# A minibinder against bacterial acylphosphatase

Acylphosphatase is a small enzyme that hydrolyzes acyl phosphates, and the target here is a bacterial form.

Target sequence: MIAYRIKVTGRVQGVFFRASTKEKAEDLGIKGLVRNESDGSVLIEAEGEEVLMQEFIEWCQEGPLMARVDHIEKEKIPAQHFESFRVTY

The binder is a helical protein of 90 residues.

Starting sequence: RLVDLSSFSDEEYNDFMDVLSHFMTVMYKKYKKDDSEEGRRFKSFFYLFRRFMSLPLSPEKERKVLQKLLEYLKKLGFYDSFMKMRREYQ

This is the structural model for those sequences.
Amino acid sequence: MIAYRIKVTGRVQGVFFRASTKEKAEDLGIKGLVRNESDGSVLIEAEGEEVLMQEFIEWCQEGPLMARVDHIEKEKIPAQHFESFRVTY
Amino acid sequence: RLVDLSSFSDEEYNDFMDVLSHFMTVMYKKYKKDDSEEGRRFKSFFYLFRRFMSLPLSPEKERKVLQKLLEYLKKLGFYDSFMKMRREYQ
């Protein structure tokens, strides 16, 4: 079990990023949350199996078709024990 | 008949743009290898929408430009399909 807080910057709001992130996380068994931030970024907290987390983070570097991901910051965090992956507001 | 984007909160606008972006993606996948007149019309609009998304517009200007793009989307016959999808996300 590994957990990260991930901040995604670029043209990442209004591009179906949050819903696409939820879909990808669910495909990989990743739990957590995703939300839009007031500074235009998307914030993700995610936890899961280490190899699948690597795949998830690689996906976040590209995002859905309409996104332009300019930069990702990630910070390892303690496991939060999320029960699902949710879009929050 | 068109939604009025100037009345949306920032959250409403972002939700609207999420669904519109999804619609454009889904429809592009449907038409990307479609050389019919309908397919060419959609792909031309898709290219225009992608250029719009790349412009560094102020929030107010962005909504005004998008309002005009929605008028064009309706003229091309795709707006009702988009609004059907949007209702599914409400």
């Amino acid at each position: 079990m590994i957990a990260y807080r991930i901040k995604v910057t670029g043209r990442v709001q209004g591009v179906f990023f949050r819903a696409s992130t939820k879909e990808k996380a669910e495909d990989l068994g990743i739990k957590g949350l995703v939300r839009n931030e007031s500074d235009g970024s998307v914030l993700i907290e995610a936890e899961g199996e280490e190899v699948l987390m690597q795949e998830f983070i690689e996906w976040c570097q590209e995002g859905p078709l309409m996104a332009r991901v300019d930069h990702i910051e990630k910070e390892k965090i303690p496991a939060q024990h999320f029960e699902s992956f949710r879009v929050t507001y | 008949r068109l939604v009025d984007l100037s009345s949306f909160s920032d959250e409403e606008y972002n939700d609207f743009m999420d669904v519109l972006s999804h619609f454009m993606t889904v429809m592009y996948k449907k038409y990307k290898k479609d050389d019919s007149e309908e397919g060419r019309r959609f792909k031309s609009f898709f290219y225009l929408f992608r250029r719009f998304m790349s412009l560094p517009l102020s929030p107010e200007k962005e909504r005004k430009v998008l309002q005009k793009l929605l008028e064009y989307l309706k003229k091309l016959g795709f707006y009702d399909s988009f609004m059907k999808m949007r209702r599914e996300y409400q």

The site centers on two target loops, one carrying G14, V15 and F16 and the other L65 and M66, with target R11 on a nearby strand and target R18 on a helix. All structures and binding outcomes here come from computation, not experiment.

Each round makes several substitutions in the template, the best design so far, and is compared with it. Residues belong to the binder unless marked as the target's.

## The two target loops

Round 1, R50->K/L55->Q/Y89->M, is predicted to be beneficial. On helix 2, K50 lies against target M66 as the arginine did, while on helix 4, M89 takes over the tyrosine's contact with target F16. Loop position 55 has no steady partner before or after. These contacts do not explain the gain, but all three substitutions enter the template.

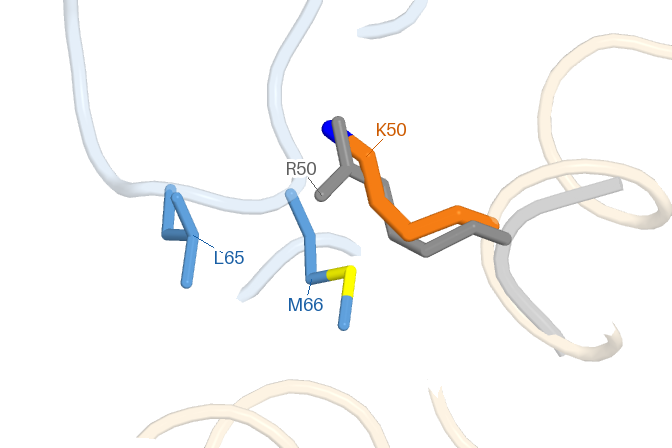
R50->K beside target L65 and M66, with the old side chain gray, the new one orange and target residues blue. Throughout, dashed lines are the polar contacts of just the one model drawn; a bond that most other predictions lack is treated as absent in the text.

In round 2, D18->T/S21->D/E62->D is predicted to be strongly deleterious, and no reliable binding pose emerges. In the template, D18 on helix 1 hydrogen bonds to the backbone of target G14, V15 and F16 and forms a salt bridge with target R18. Neutral threonine cannot supply that charge. S21 bonds to the backbone of target G14 and touches target V15 and M66, a setting probably ill suited to aspartate. The third substitution shortens E62, the helix 3 partner of target R11.

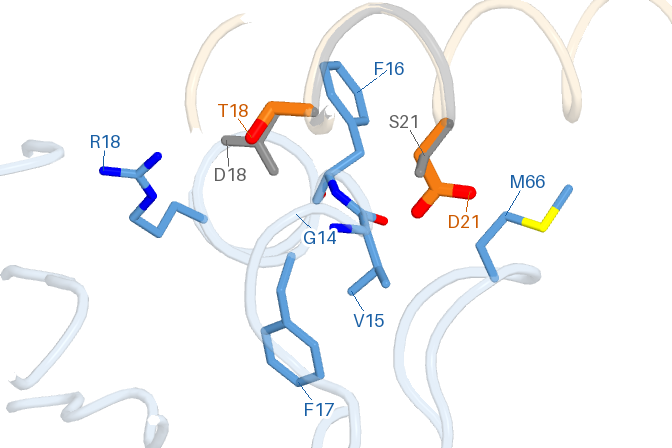
D18->T and S21->D laid onto the template's pose, near target G14 to R18 and M66.

Round 3 introduces D15->P/S21->T/H22->K, also predicted to be strongly deleterious. The binder's placement becomes uncertain. Proline removes the charge that pairs D15 with target R18 and may distort helix 1. Threonine keeps the hydroxyl at 21 but adds a methyl group, and lysine replaces the H22 ring that rests on target F16.

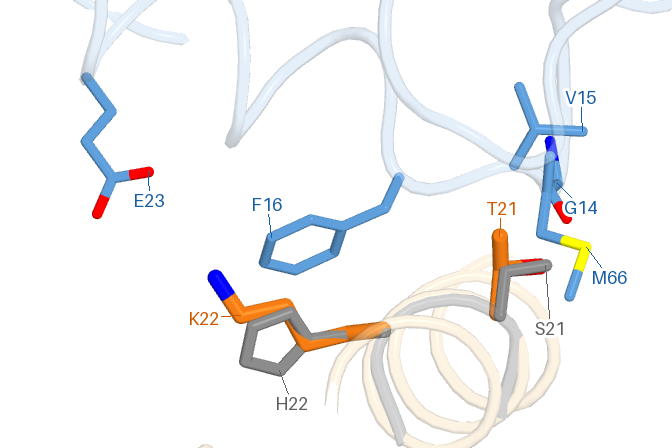
S21->T and H22->K superimposed on the template's pose, with target G14, V15, F16 and M66.

## Around target L65 and M66

A strongly deleterious effect is predicted for round 4, E11->D/Y28->F/F49->E/M53->A, which yields no dependable complex. E11 and Y28 only graze target Y89 and L65, respectively. The likelier causes lie on helix 2, where glutamate puts a charge in place of the F49 ring against target M66, and alanine removes most of the side chain that lies along target R11.

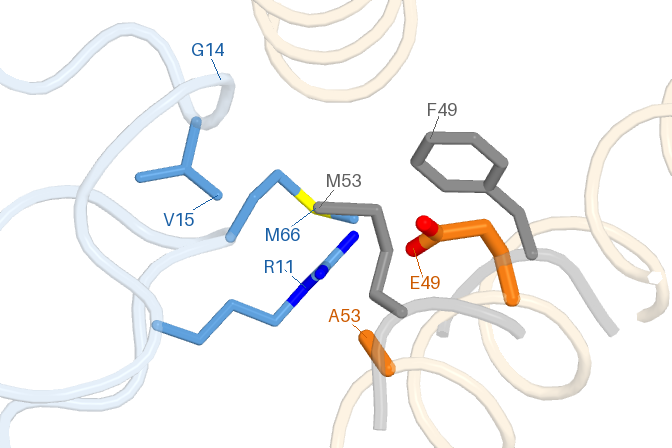
M53->A and F49->E near target R11, V15 and M66.

Round 5, E11->K/F46->W/E62->D, is predicted to be deleterious. Position 11 still brushes target Y89, W46 meets target L65 and M66 as F46 did, and D62 retains the salt bridge to target R11. The larger ring may fit less well, or the charge reversal at 11 may matter, but the contacts reveal no cause.

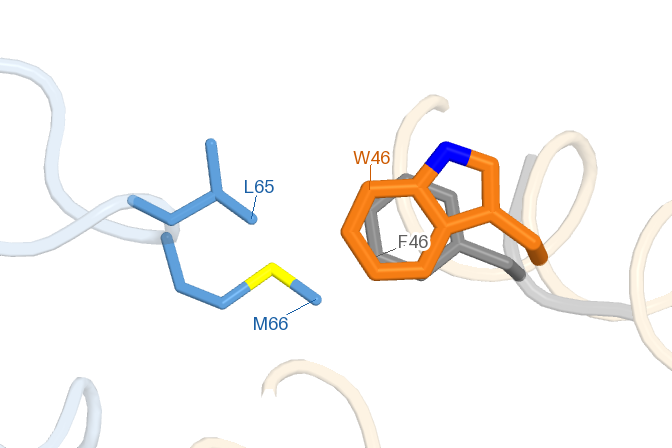
F46->W against target L65 and M66.

For round 6, Y31->L/L48->K/S81->D/M89->F, the predicted effect is neutral, so the template stands. Positions 31, 48 and 81 make no lasting contact with the target in either form, and K50 loses its contact with target M66. F89 sits against target F16, as methionine and tyrosine do, suggesting that this position accepts several large, mostly nonpolar side chains.

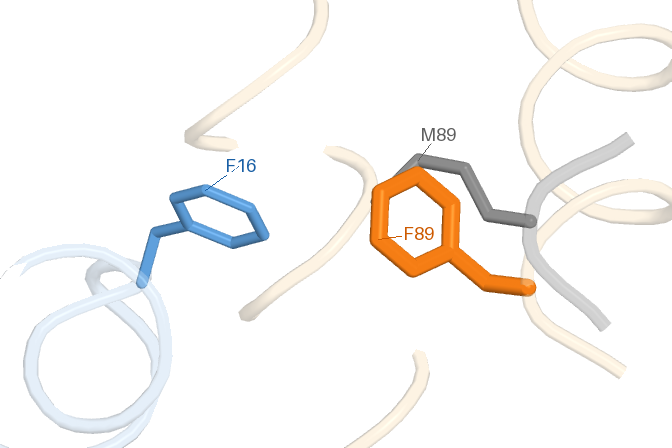
M89->F beside target F16.

Round 7 makes S21->L/H22->F/T25->W/M53->F and is predicted to be strongly deleterious. No convincing pose is found. Each substitution adds bulk where the template already meets the target: S21 at target G14, H22 at target F16, T25 at target L65 and M53 at target R11. Crowding is plausible, and leucine also gives up the hydrogen-bonding hydroxyl.

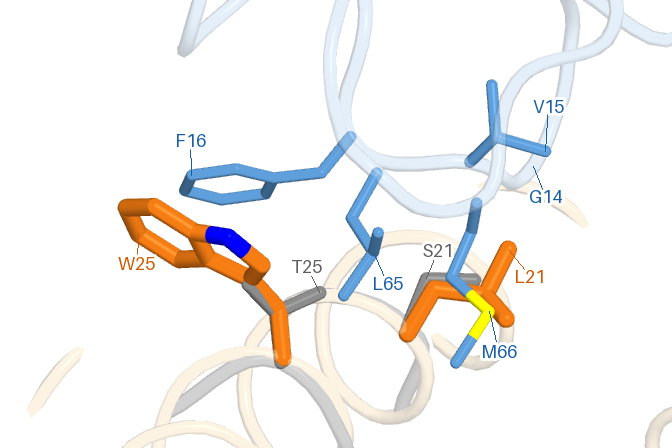
S21->L and T25->W placed on the template's pose, among target G14, V15, F16, L65 and M66.

## The salt bridges and neighboring packing

In round 8, N14->K/D15->H/M24->F/E62->Q is predicted to be highly deleterious, leaving the binding mode unresolved. The acids that pair with target R18 and R11 are both removed, while N14, which lightly touches target Q13, G14 and N36, becomes positive. This shift in charge probably suits an arginine-bearing site poorly. A rigid ring also replaces the flexible M24 against target M66.

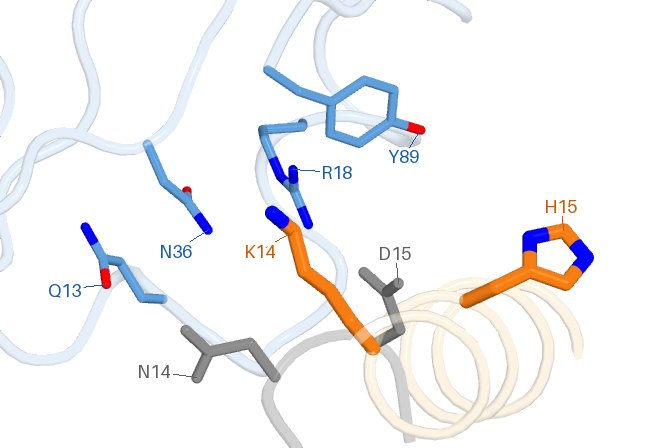
N14->K and D15->H near target Q13, R18 and N36.

Round 9, S21->D/F49->Y/M53->I, is likewise predicted to be strongly deleterious, with no trustworthy pose. Aspartate again brings charge toward target V15 and M66. Tyrosine adds a hydroxyl to the ring that contacts target M66, and branched isoleucine may not follow target R11 as methionine does.

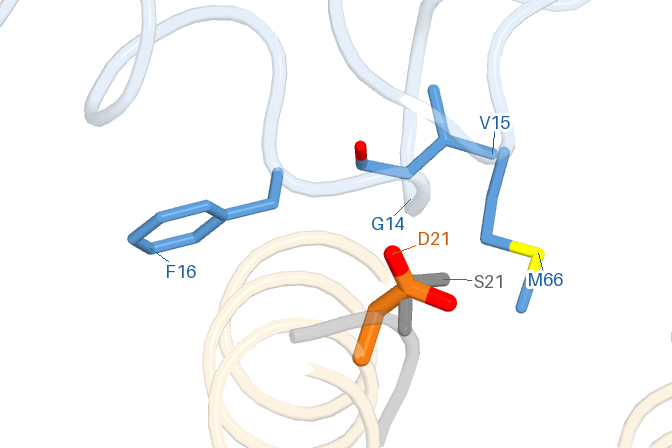
S21->D beside target G14, V15, F16 and M66.

The round 10 combination, D15->E/Y28->E/F49->N/K50->Y, is predicted to be very deleterious, and the binder finds no settled position. Glutamate keeps the charge at 15 but changes its reach toward target R18. Positions 28 and 49 trade aromatic rings for polar groups near target L65 and M66, which probably erodes nonpolar packing that a new ring at 50 cannot restore.

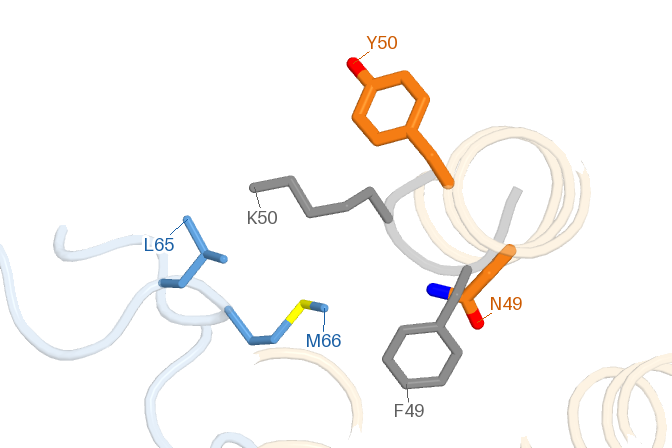
K50->Y and F49->N overlaid on the template's pose, with target L65 and M66.

Round 11 brings M53->F/E62->L/M89->Q, with a strongly deleterious predicted effect and no reliable docking. Two partners of target R11 change together: M53 becomes a stiff ring, and E62 loses the charge needed for its salt bridge. Glutamine also offers target F16 a more polar neighbor than any seen so far at 89.

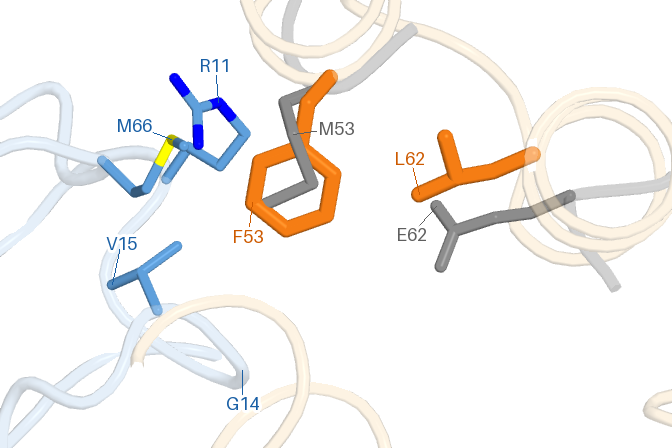
M53->F and E62->L around target R11, with target G14, V15 and M66.

## Helix 1 beside target Q13 to F16

Round 12, N14->E/H22->L/M53->Q, is predicted to be strongly deleterious. Its pose is too uncertain to interpret. Glutamate adds charge near target Q13, and leucine removes the ring facing target F16. Glutamine is about as long as methionine but polar, so it may lie less well along the hydrocarbon portion of target R11.

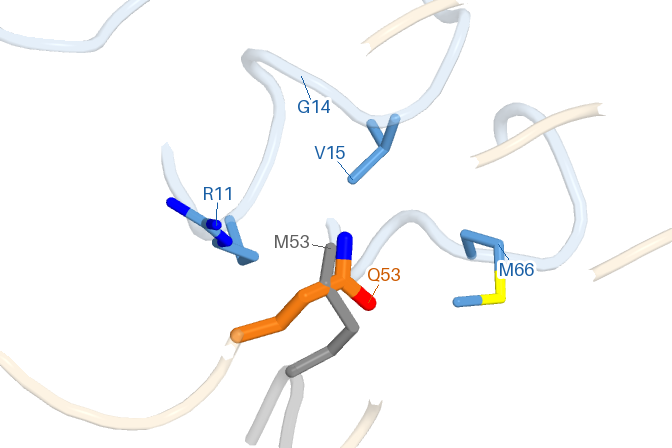
M53->Q near target R11, G14, V15 and M66.

The prediction for round 13, N14->S/D18->K/H22->W, is again strongly deleterious, without a credible complex. Serine shortens a peripheral residue and tryptophan enlarges the ring at target F16. The clearest chemical conflict is at 18, where lysine cannot accept hydrogen bonds from the target backbone and would be repelled by target R18.

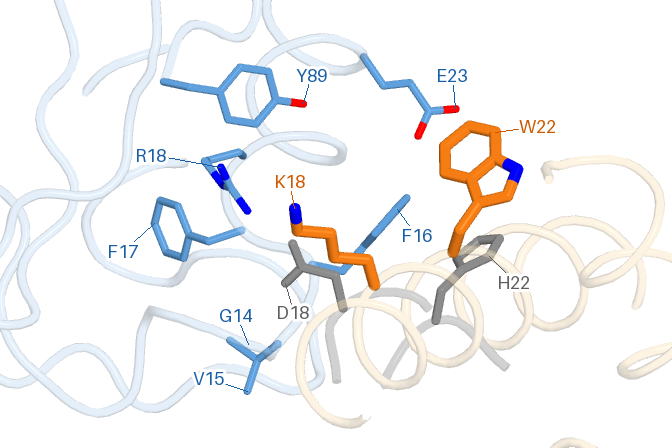
D18->K and H22->W beside target G14 to R18.

Round 14 uses N14->H/D18->N/H22->S and is predicted to be severely deleterious. No well-defined pose remains. Asparagine has nearly the shape of aspartate, so the result hints that the target's loop and R18 favor a full negative charge. However, histidine adds bulk near target Q13 and serine removes the ring at target F16, so position 18 cannot take all the blame.

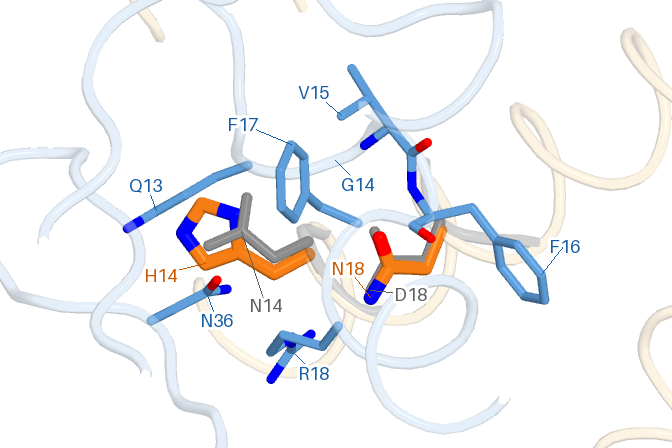
D18->N and N14->H laid onto the template's pose, along target Q13 to R18 and N36.

## The flank at target R11

Round 15, R1->D/Q55->M/E62->D/Y72->E, is predicted to be neutral and is not carried forward. Positions 1 and 72 have no steady target partner, and M55 gains only a glancing contact with target R11. D62 preserves the salt bridge to that arginine, suggesting that the shorter acid is tolerated and that the losses in rounds 2 and 5 arise mainly from other substitutions.

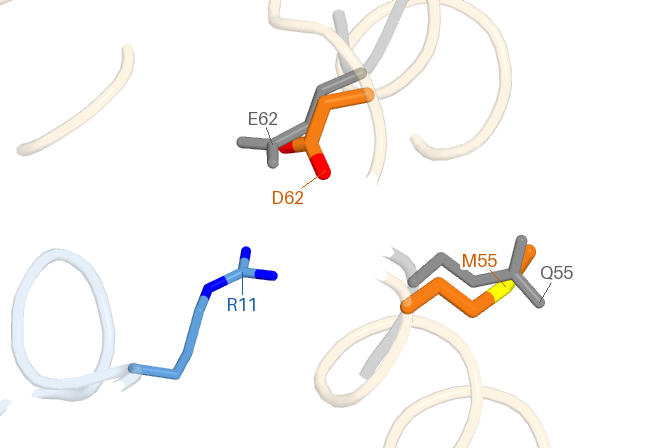
E62->D and Q55->M beside target R11.

In round 16, E11->D/D15->F/S21->A/M53->H is predicted to be strongly deleterious. D11 loses its faint contact with target Y89, and F15 loses the salt bridge to target R18. A21 still touches target V15 and M66 but no longer bonds to the backbone of target G14. H53 keeps contact with target R11 and adds hydrogen bonding to it, which evidently does not make up for the other changes.

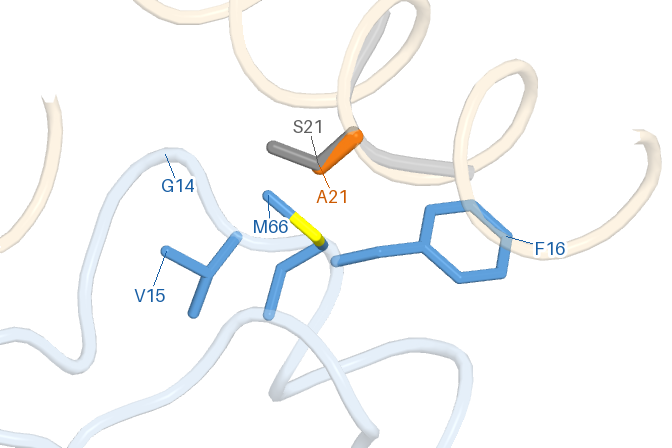
S21->A next to target G14, V15, F16 and M66.

For round 17, H22->L/F49->L/M53->Q is predicted to be highly deleterious, and the complex is poorly defined. Two substitutions repeat those of round 12, at target F16 and R11. Leucine at 49 remains hydrophobic but may cover target M66 less fully than phenylalanine, although this combination cannot establish that.

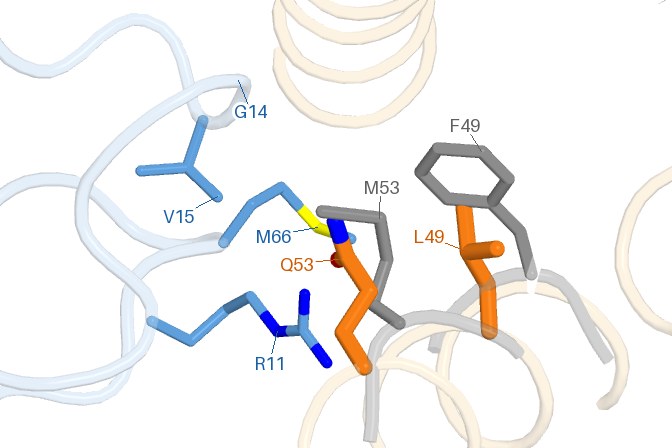
M53->Q and F49->L with target R11, V15 and M66.

Round 18, S21->L/M24->I/E62->F, has a strongly deleterious predicted effect and gives no dependable pose. Leucine and isoleucine place branched side chains where S21 and M24 meet target M66. Neither S21's hydrogen bond to target G14 nor E62's salt bridge to target R11 is possible with the new side chains.

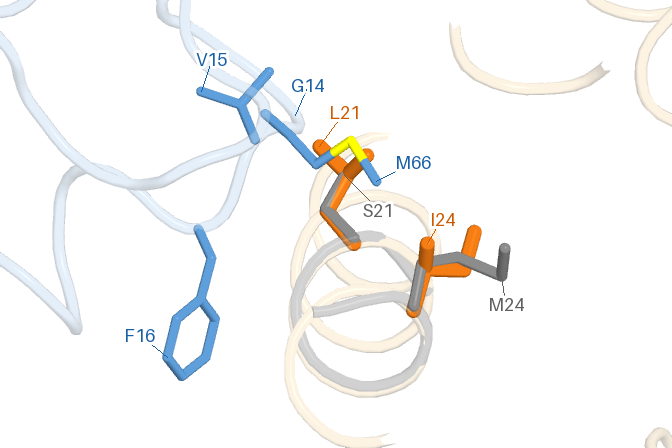
S21->L and M24->I superimposed on the template's pose, near target G14, V15, F16 and M66.

Round 19, L2->V/P56->K/E62->D/S81->D, is predicted to be beneficial and becomes the template. Positions 2 and 81 have no steady target contact, and D62 keeps its salt bridge. Unlike the proline, loop residue K56 lies against target R68, despite their like charges. Nearby, S54 gains a backbone hydrogen bond with target R68, K50 reaches target L65 and M53 adds contact with target M66. Replacing proline may let the end of helix 2 settle closer, but that substitution is never tested alone.

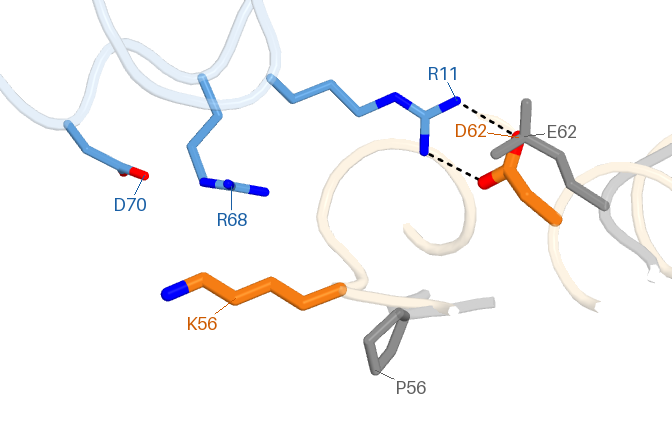
P56->K and E62->D near target R11, R68 and D70.

## What the target asks of a binder

The best design combines the substitutions of rounds 1 and 19 and is predicted to bind better than the start, with a confidently modeled interface.

Final sequence: RVVDLSSFSDEEYNDFMDVLSHFMTVMYKKYKKDDSEEGRRFKSFFYLFKRFMSQKLSPEKDRKVLQKLLEYLKKLGFYDDFMKMRREMQ

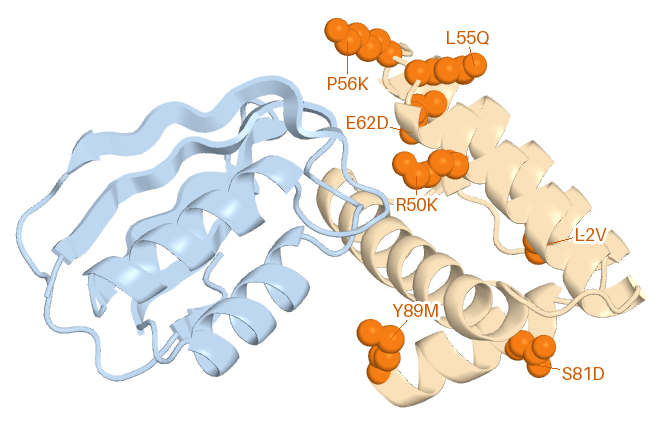
The final complex, with the target pale blue, the binder pale orange and side chains that differ from the start as orange spheres.

Because substitutions always come in groups, the preferences at individual positions are inferences. On helix 1, the predictions favor aspartate at 18, facing the backbone of target G14 to F16 and the charge of target R18, supported by D15. They favor a small hydrogen-bonding serine at 21, since every variant with alanine, threonine, aspartate or leucine there fares much worse. Target F16 is best served by histidine at 22 and a large, mostly nonpolar residue at 89.

Around target L65 and M66, the predictions favor the close packing of M24, T25, F46 and F49, with K50 bonding to the backbone of target L65 in the final model. At target R11 they favor flexible, nonpolar M53 and an acid of either length at 62. The region from S54 to K56 can extend the interface to target R68.

The changes to avoid are removing the acids that face target arginines, adding bulk or charge at 21, and making the packing residues at 49 and 53 polar. Even similar side chains appear in strongly deleterious combinations at the center of the site, so the predictions favor preserving that center and varying its edges.